Q: The target is bacterial thioredoxin: MGANVVEINDTNFQAEVISSDQPVLVDFWAPWCGPCRKIAPMIDELASENVGKAKVGKVNVDDSQSSAMQYGIEAIPTLIIFHKGQPVQRFQGIPNKARVQEALDAAKA
The starting design is a 90-residue minibinder: SEVKRMARRAEEEFKRKVERGGITDEEFEELARDVRRVLKRAKSVLEGLYALHDIFLILFSLLIERGLDEEIEKLRRVKRRVKREYLRSQ

Computed backbone of the complex, before any changes:
Amino acid sequence: MGANVVEINDTNFQAEVISSDQPVLVDFWAPWCGPCRKIAPMIDELASENVGKAKVGKVNVDDSQSSAMQYGIEAIPTLIIFHKGQPVQRFQGIPNKARVQEALDAAKA
Amino acid sequence: SEVKRMARRAEEEFKRKVERGGITDEEFEELARDVRRVLKRAKSVLEGLYALHDIFLILFSLLIERGLDEEIEKLRRVKRRVKREYLRSQ
Repeated sequence: MGANVVEINDTNFQAEVISSDQPVLVDFWAPWCGPCRKIAPMIDELASENVGKAKVGKVNVDDSQSSAMQYGIEAIPTLIIFHKGQPVQRFQGIPNKARVQEALDAAKA
Repeated sequence: SEVKRMARRAEEEFKRKVERGGITDEEFEELARDVRRVLKRAKSVLEGLYALHDIFLILFSLLIERGLDEEIEKLRRVKRRVKREYLRSQ
């Protein structure tokens, strides 16, 4: 997990995601998920490239059942962009980095 | 917990069928029966819903990784049926 990626779980989801003043990209993942591991470098890049503009965090679904169920995570990886506490964009599977960045840019901080 | 252990066994059994390369309709019905047994051991509706969600999240993720589209649709129908039955029984 890169230095700019926030560890998010059921305990801090409200503070880190819902109450954030910035858009938040949340990567729902698990250690057993091969495709999740394949996109981890892309998630790290998005985090470092958006410091001060957006928050990037990861939720391990093995450790955060409430959050995964609340947001209807049917499969992983799934990325959700939150803005003002609301999900505004969702990507299931291996996403294109540029499209994720465009969605982050479209979310107003 | 006992629910988590039972869920893990059902998941591993289904995973082996996925690795074998094909899942028959009877094997989907076996899965449905296994999940119903797991849900019967839940001590609350919430524990049951968590177990249901976690089991199918893992199974969908496995099928999607392998591109097994027909099996994905069958799994979706199994989940919908078992969840509906569970909620009606509460």
Where do they meet?

A: The binder's third helix lies across target loop residues W32, V61 and the stretch from I73 to I76, along with helical residues P35, Q65, S66, A68 and M69. All structures and binding outcomes here come from computation, not measurement.

Q: What does E65I do? The binder's E65, on that helix, rests against target P35.

A: The calculation strongly disfavors it and finds no reliable pose, so the starting design remains our reference for comparison. This position may need a polar side chain.

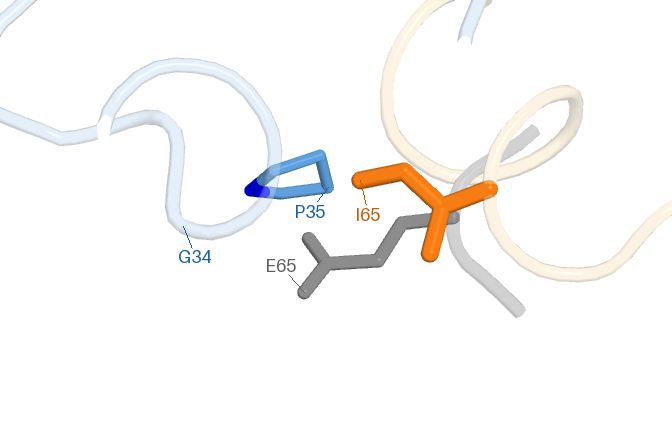
E65I beside target G34 and P35, with the old side chain gray, the new one orange and target residues blue. Here and below, any dashes link polar atoms that lie close in one sampled model; only those that persist from model to model count as bonds in the text.

Q: And S61V? The serine touches target W32 and hydrogen-bonds to the backbone of target I76.

A: This design is predicted to bind far more weakly, with no dependable placement. Valine cannot form that hydrogen bond, which probably matters.

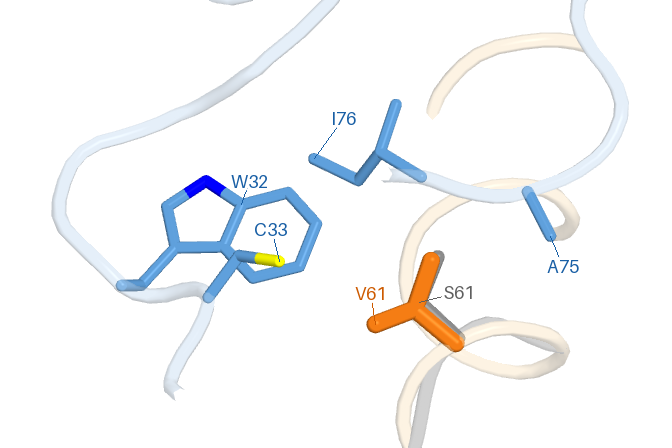
S61V overlaid on the reference pose, with target W32, A75 and I76.

Q: Binder I64 only grazes target A75 and Q92. What about I64M?

A: It is strongly favored and becomes the reference. Methionine settles against target A75, Q92 and G93, plausibly because it is longer and more flexible. Target E74 also gains a contact with binder F60 and a salt bridge with binder R76.

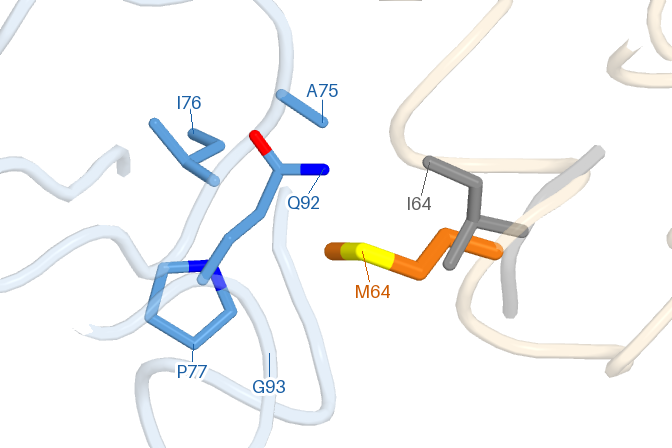
I64M with target A75, Q92 and G93.

Q: With F60 now against target E74, how does F60R fare?

A: Predicted binding is much weaker. The pose changes, and the arginine holds no steady contact despite its potential to pair with an acid. Nonpolar packing seems to suit this position better.

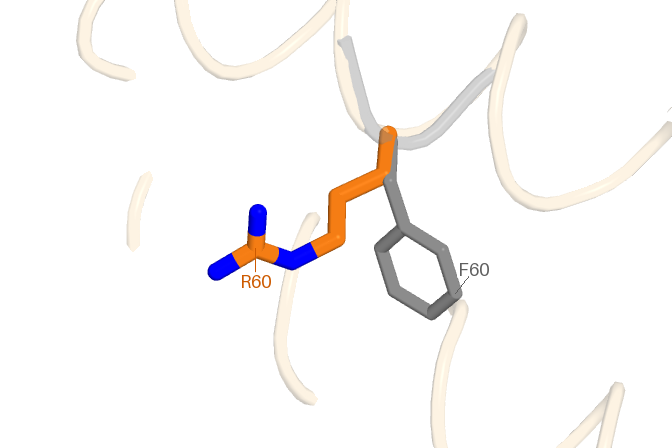
F60R, with the old binder overlaid on the new pose.

Q: What about I58V/S61T? Both original residues touch target W32, and the serine bonds to target I76.

A: The prediction is about unchanged, so the reference stays. Both replacements touch W32, and threonine keeps the backbone bond while also leaning on I76. Threonine resembles valine in shape, so its hydroxyl likely explains why it is tolerated at 61.

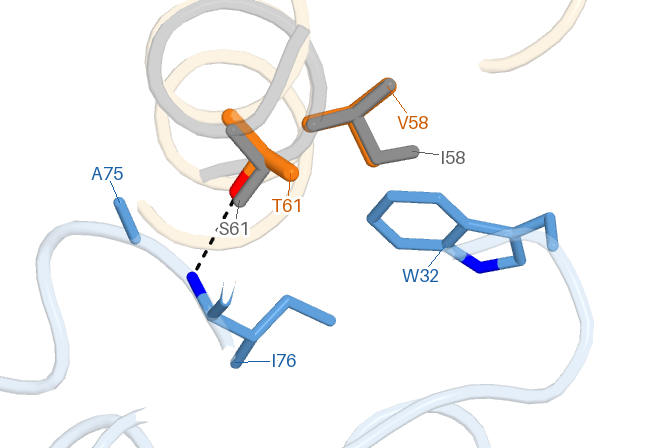
I58V/S61T with target W32, A75 and I76.

Q: And I58V/F60M, changing the residues that meet target W32 and E74?

A: The calculation favors this pair, and both carry forward. V58 keeps W32, while M60 reaches target E74 and A75. Binder L57 trades target A75 for W32 and I76, and binder L49 meets target M69. The helix may seat better, though neither mutation is tested alone.

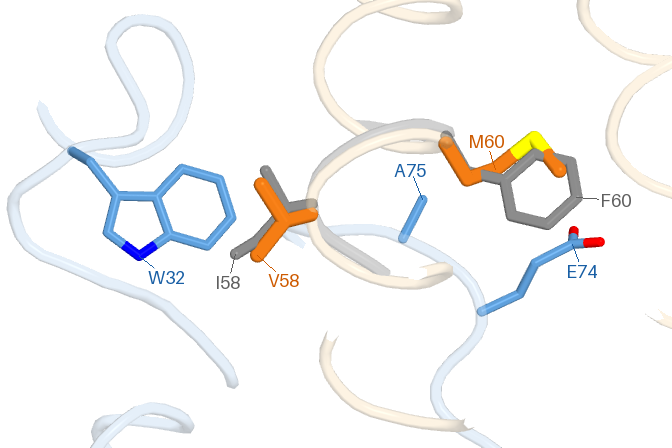
I58V/F60M with target W32, E74 and A75.

Q: Binder R76, on the fourth helix, forms the salt bridge to target E74. What happens with R76Y?

A: It is heavily disfavored, and no convincing pose emerges. Losing the charge pair is the likely cause.

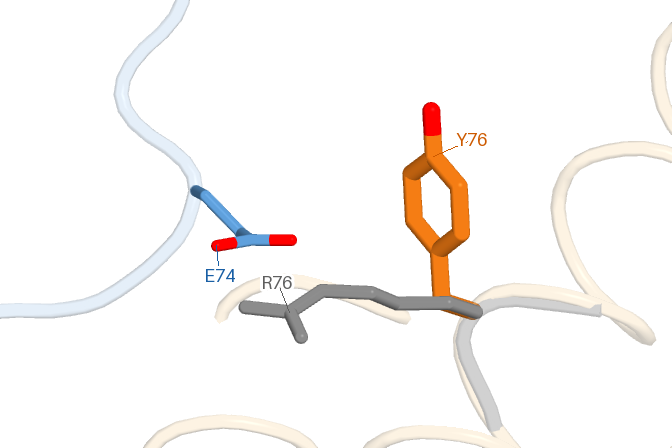
R76Y overlaid on the reference pose, with target E74.

Q: How about H53R? The histidine lies against target A68 and M69 and bonds to the backbone of target I73.

A: The design is predicted to bind more weakly. Arginine keeps A68 and M69 and adds target Q65, but bonds to the backbone of target V61 instead. Binder L57 slips from target W32 and I76 to E74 and A75, suggesting a less suitable seating.

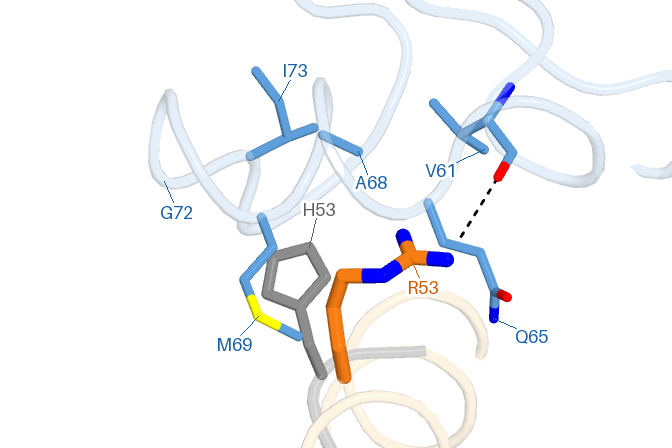
H53R with target V61, Q65, A68, M69 and I73.

Q: Binder Y50 covers target Q65, S66 and M69. What does Y50F give?

A: Much weaker predicted binding, without a trustworthy pose. Only the hydroxyl is removed, yet it has no modelled hydrogen bond to the target, so the contacts do not explain the drop.

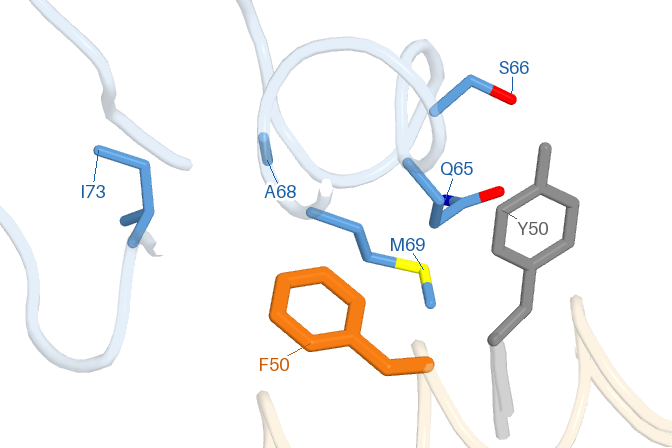
Y50F with target Q65, S66 and M69.

Q: And M60R, where methionine touches target E74 and A75?

A: The calculation strongly disfavors it and cannot place the binder reliably. Arginine fares badly in place of either phenylalanine or methionine, which supports a nonpolar preference here.

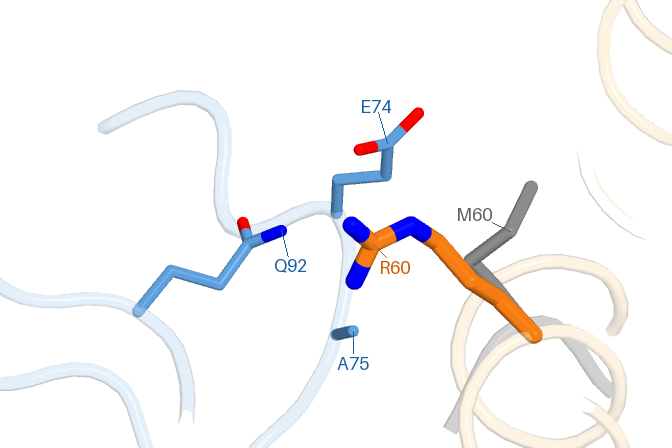
M60R overlaid on the reference pose, with target E74, A75 and Q92.

Q: What about S61W? The serine now sits against target W32 and A75, still bonded to I76.

A: It is expected to bind far more weakly, and its pose is uncertain. Tryptophan is probably too bulky for a spot so near the target's backbone.

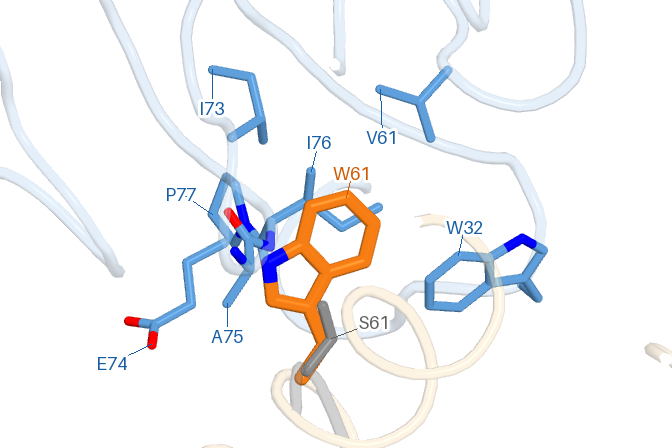
S61W overlaid on the reference pose, with target W32, A75 and I76.

Q: In the reference, binder D54 just brushes target Q65. How does D54Y do?

A: It is predicted to bind more tightly and becomes the reference. Tyrosine hydrogen-bonds to target W32 and D62 and rests against the latter. The binder's first helix joins in, with K4 bonding to the D62 backbone and R8 touching W32. Greater reach may help, as may removing a negative charge near D62.

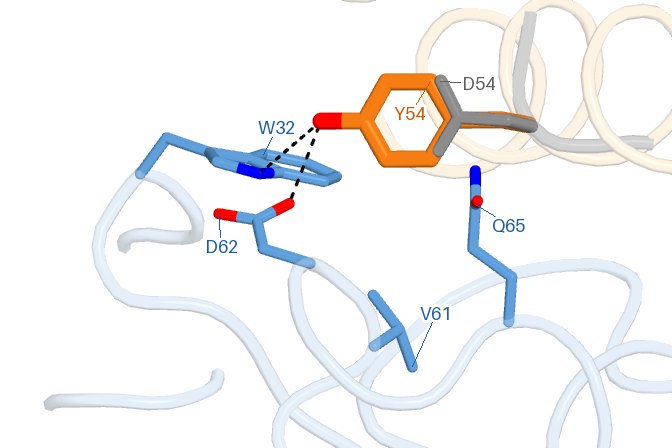
D54Y with target W32, D62 and Q65.

Q: What of H53F/L57Y? H53 contacts target A68, M69 and the I73 backbone, while L57 lies among target W32, I73 and I76.

A: The pair is disfavored. F53 spreads onto target V61 and Q65 but loses the backbone bond. Y57 bonds to target D62, while binder K4 and R8 lose their contacts. The missing bond or the added bulk could be responsible.

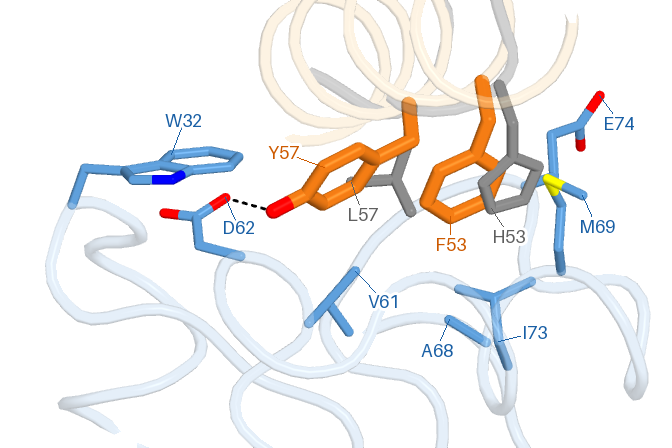
H53F/L57Y with target W32, V61, D62, M69 and I73.

Q: And S61T/K83R? S61 bonds to target I76, while K83, on the binder's fourth helix, has no lasting target contact.

A: The calculation has no real preference, and neither is kept. R83 stays out of the interface, and threonine again preserves the backbone bond, consistent with a small hydroxyl side chain being enough.

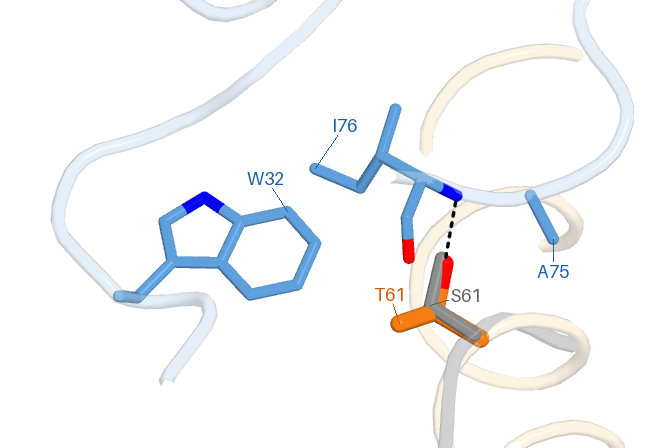
S61T with target W32, A75 and I76.

Q: L57K/R76S changes the leucine against target W32, I73 and I76, and the arginine paired with target E74. What follows?

A: Modelled binding is far weaker, with no credible pose. Putting a charge in a hydrophobic patch and removing a salt bridge could each be costly, but their shares cannot be separated.

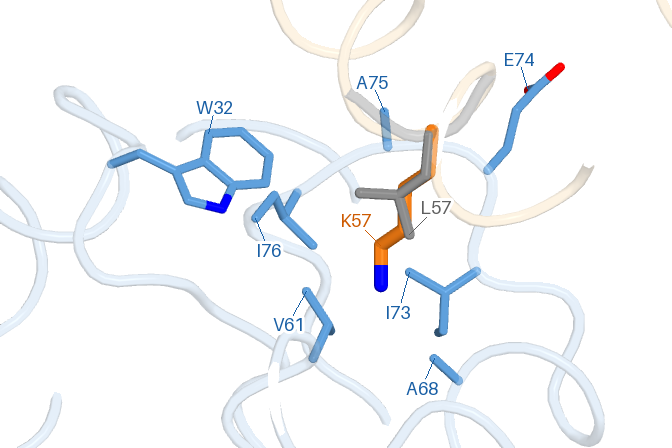
L57K overlaid on the reference pose, with target W32, I73 and I76.

Q: How about L57A/E65Q, involving that leucine and the glutamate beside target P35?

A: This design is strongly disfavored. The glutamine still meets P35, but alanine only skims target W32, I73, E74 and A75. Lost hydrophobic packing is a plausible cause, although E65Q may contribute.

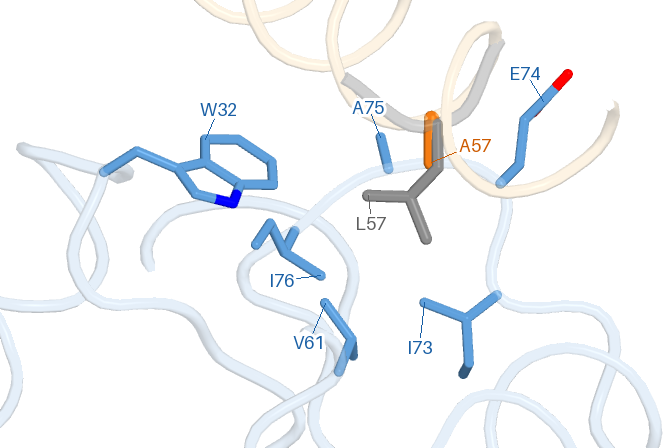
L57A with target W32, I73, E74, A75 and I76.

Q: What does Y54K/S61Q do? Y54 bonds to target W32 and D62, and S61 to the target's I76 backbone.

A: It is predicted to bind much more weakly. Lysine forms a salt bridge with D62 and glutamine keeps the backbone bond, but the bond to W32 disappears, as do the contacts of binder K4 and R8. Side-chain shape may matter as much as polar pairing, though neither mutation is isolated.

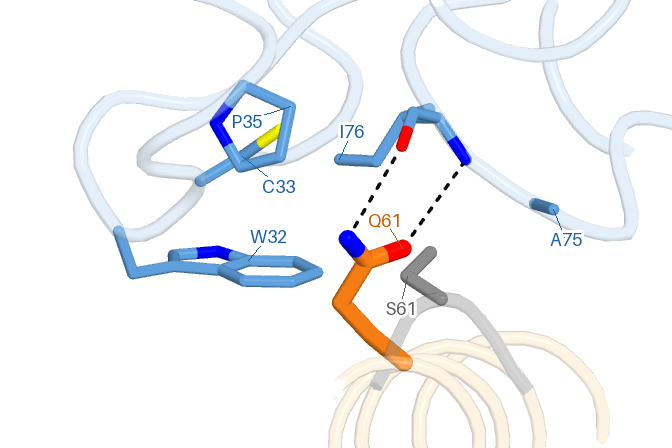
S61Q with target W32, P35, A75 and I76.

Q: And Y54F/L57Q, changing that tyrosine and the leucine against target W32, I73 and I76?

A: The calculation disfavors it by a wide margin, leaving the pose unresolved. Phenylalanine cannot make tyrosine's hydrogen bonds, and glutamine brings polarity to a nonpolar patch. Either might account for it.

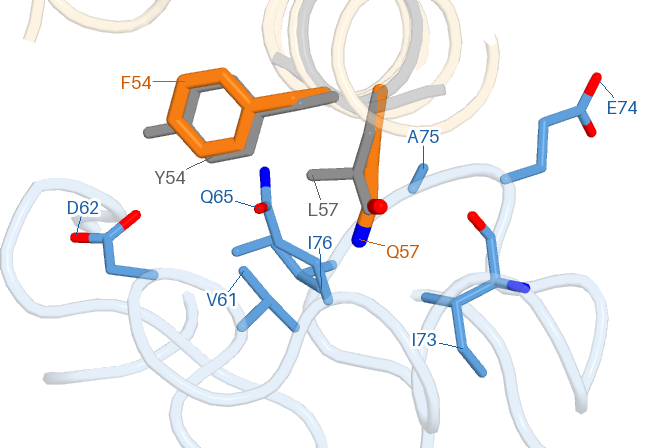
Y54F/L57Q overlaid on the reference pose, with target D62, I73 and I76.

Q: Binder F56 makes only glancing contact with target E74. What about F56L?

A: Predicted binding is about the same, and the reference stands. Leucine is just as marginal against E74, so the ring seems to add little.

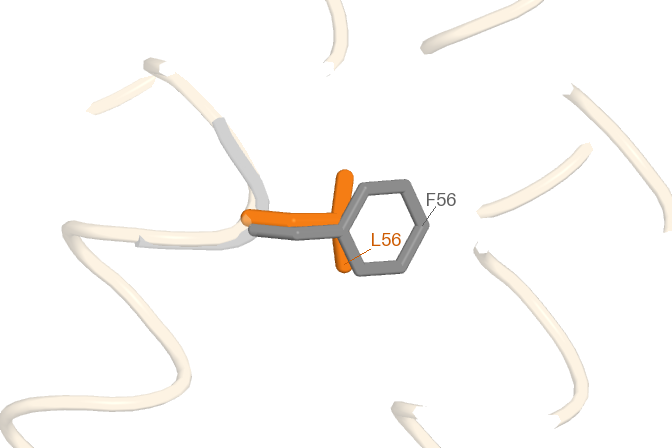
Close-up of F56L.

Q: Which design comes out best overall?

A: The one carrying D54Y/I58V/F60M/I64M: SEVKRMARRAEEEFKRKVERGGITDEEFEELARDVRRVLKRAKSVLEGLYALHYIFLVLMSLLMERGLDEEIEKLRRVKRRVKREYLRSQ
It is predicted to bind far more tightly than the starting design, and its interface is modelled with confidence.

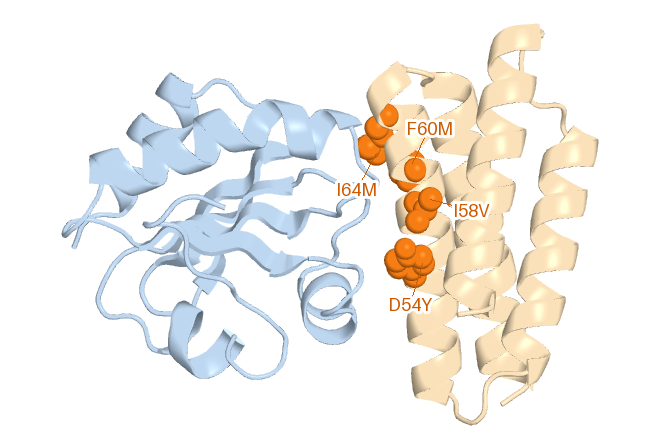
The final complex, with the target pale blue, the binder pale orange and side chains that differ from the start as orange spheres.

Q: What does this target want from a binder?

A: The predictions favor a helix that combines fitted nonpolar side chains with well-placed hydrogen bonds. Binder L57 fills the patch of target W32, I73 and I76, with V58 also against W32. Flexible methionines at 60 and 64 cover target E74 and A75, the latter methionine extending to Q92.

For hydrogen bonds, they favor histidine at binder position 53 and serine or threonine at 61, reaching the target backbone at I73 and I76, and tyrosine at 54, linking target W32 and D62. Around these, they favor keeping binder Y50 against target Q65, S66 and M69, binder E65 beside target P35, and binder R76 paired with target E74. Binder positions 56 and 83 appear to tolerate conservative changes.

The calculation disfavors arginine at binder positions 53 and 60, valine or tryptophan at 61, phenylalanine at 50, isoleucine at 65 and loss of the charge at 76. Smaller, bulkier or polar replacements for L57 also look best avoided, though that evidence comes entirely from paired mutations.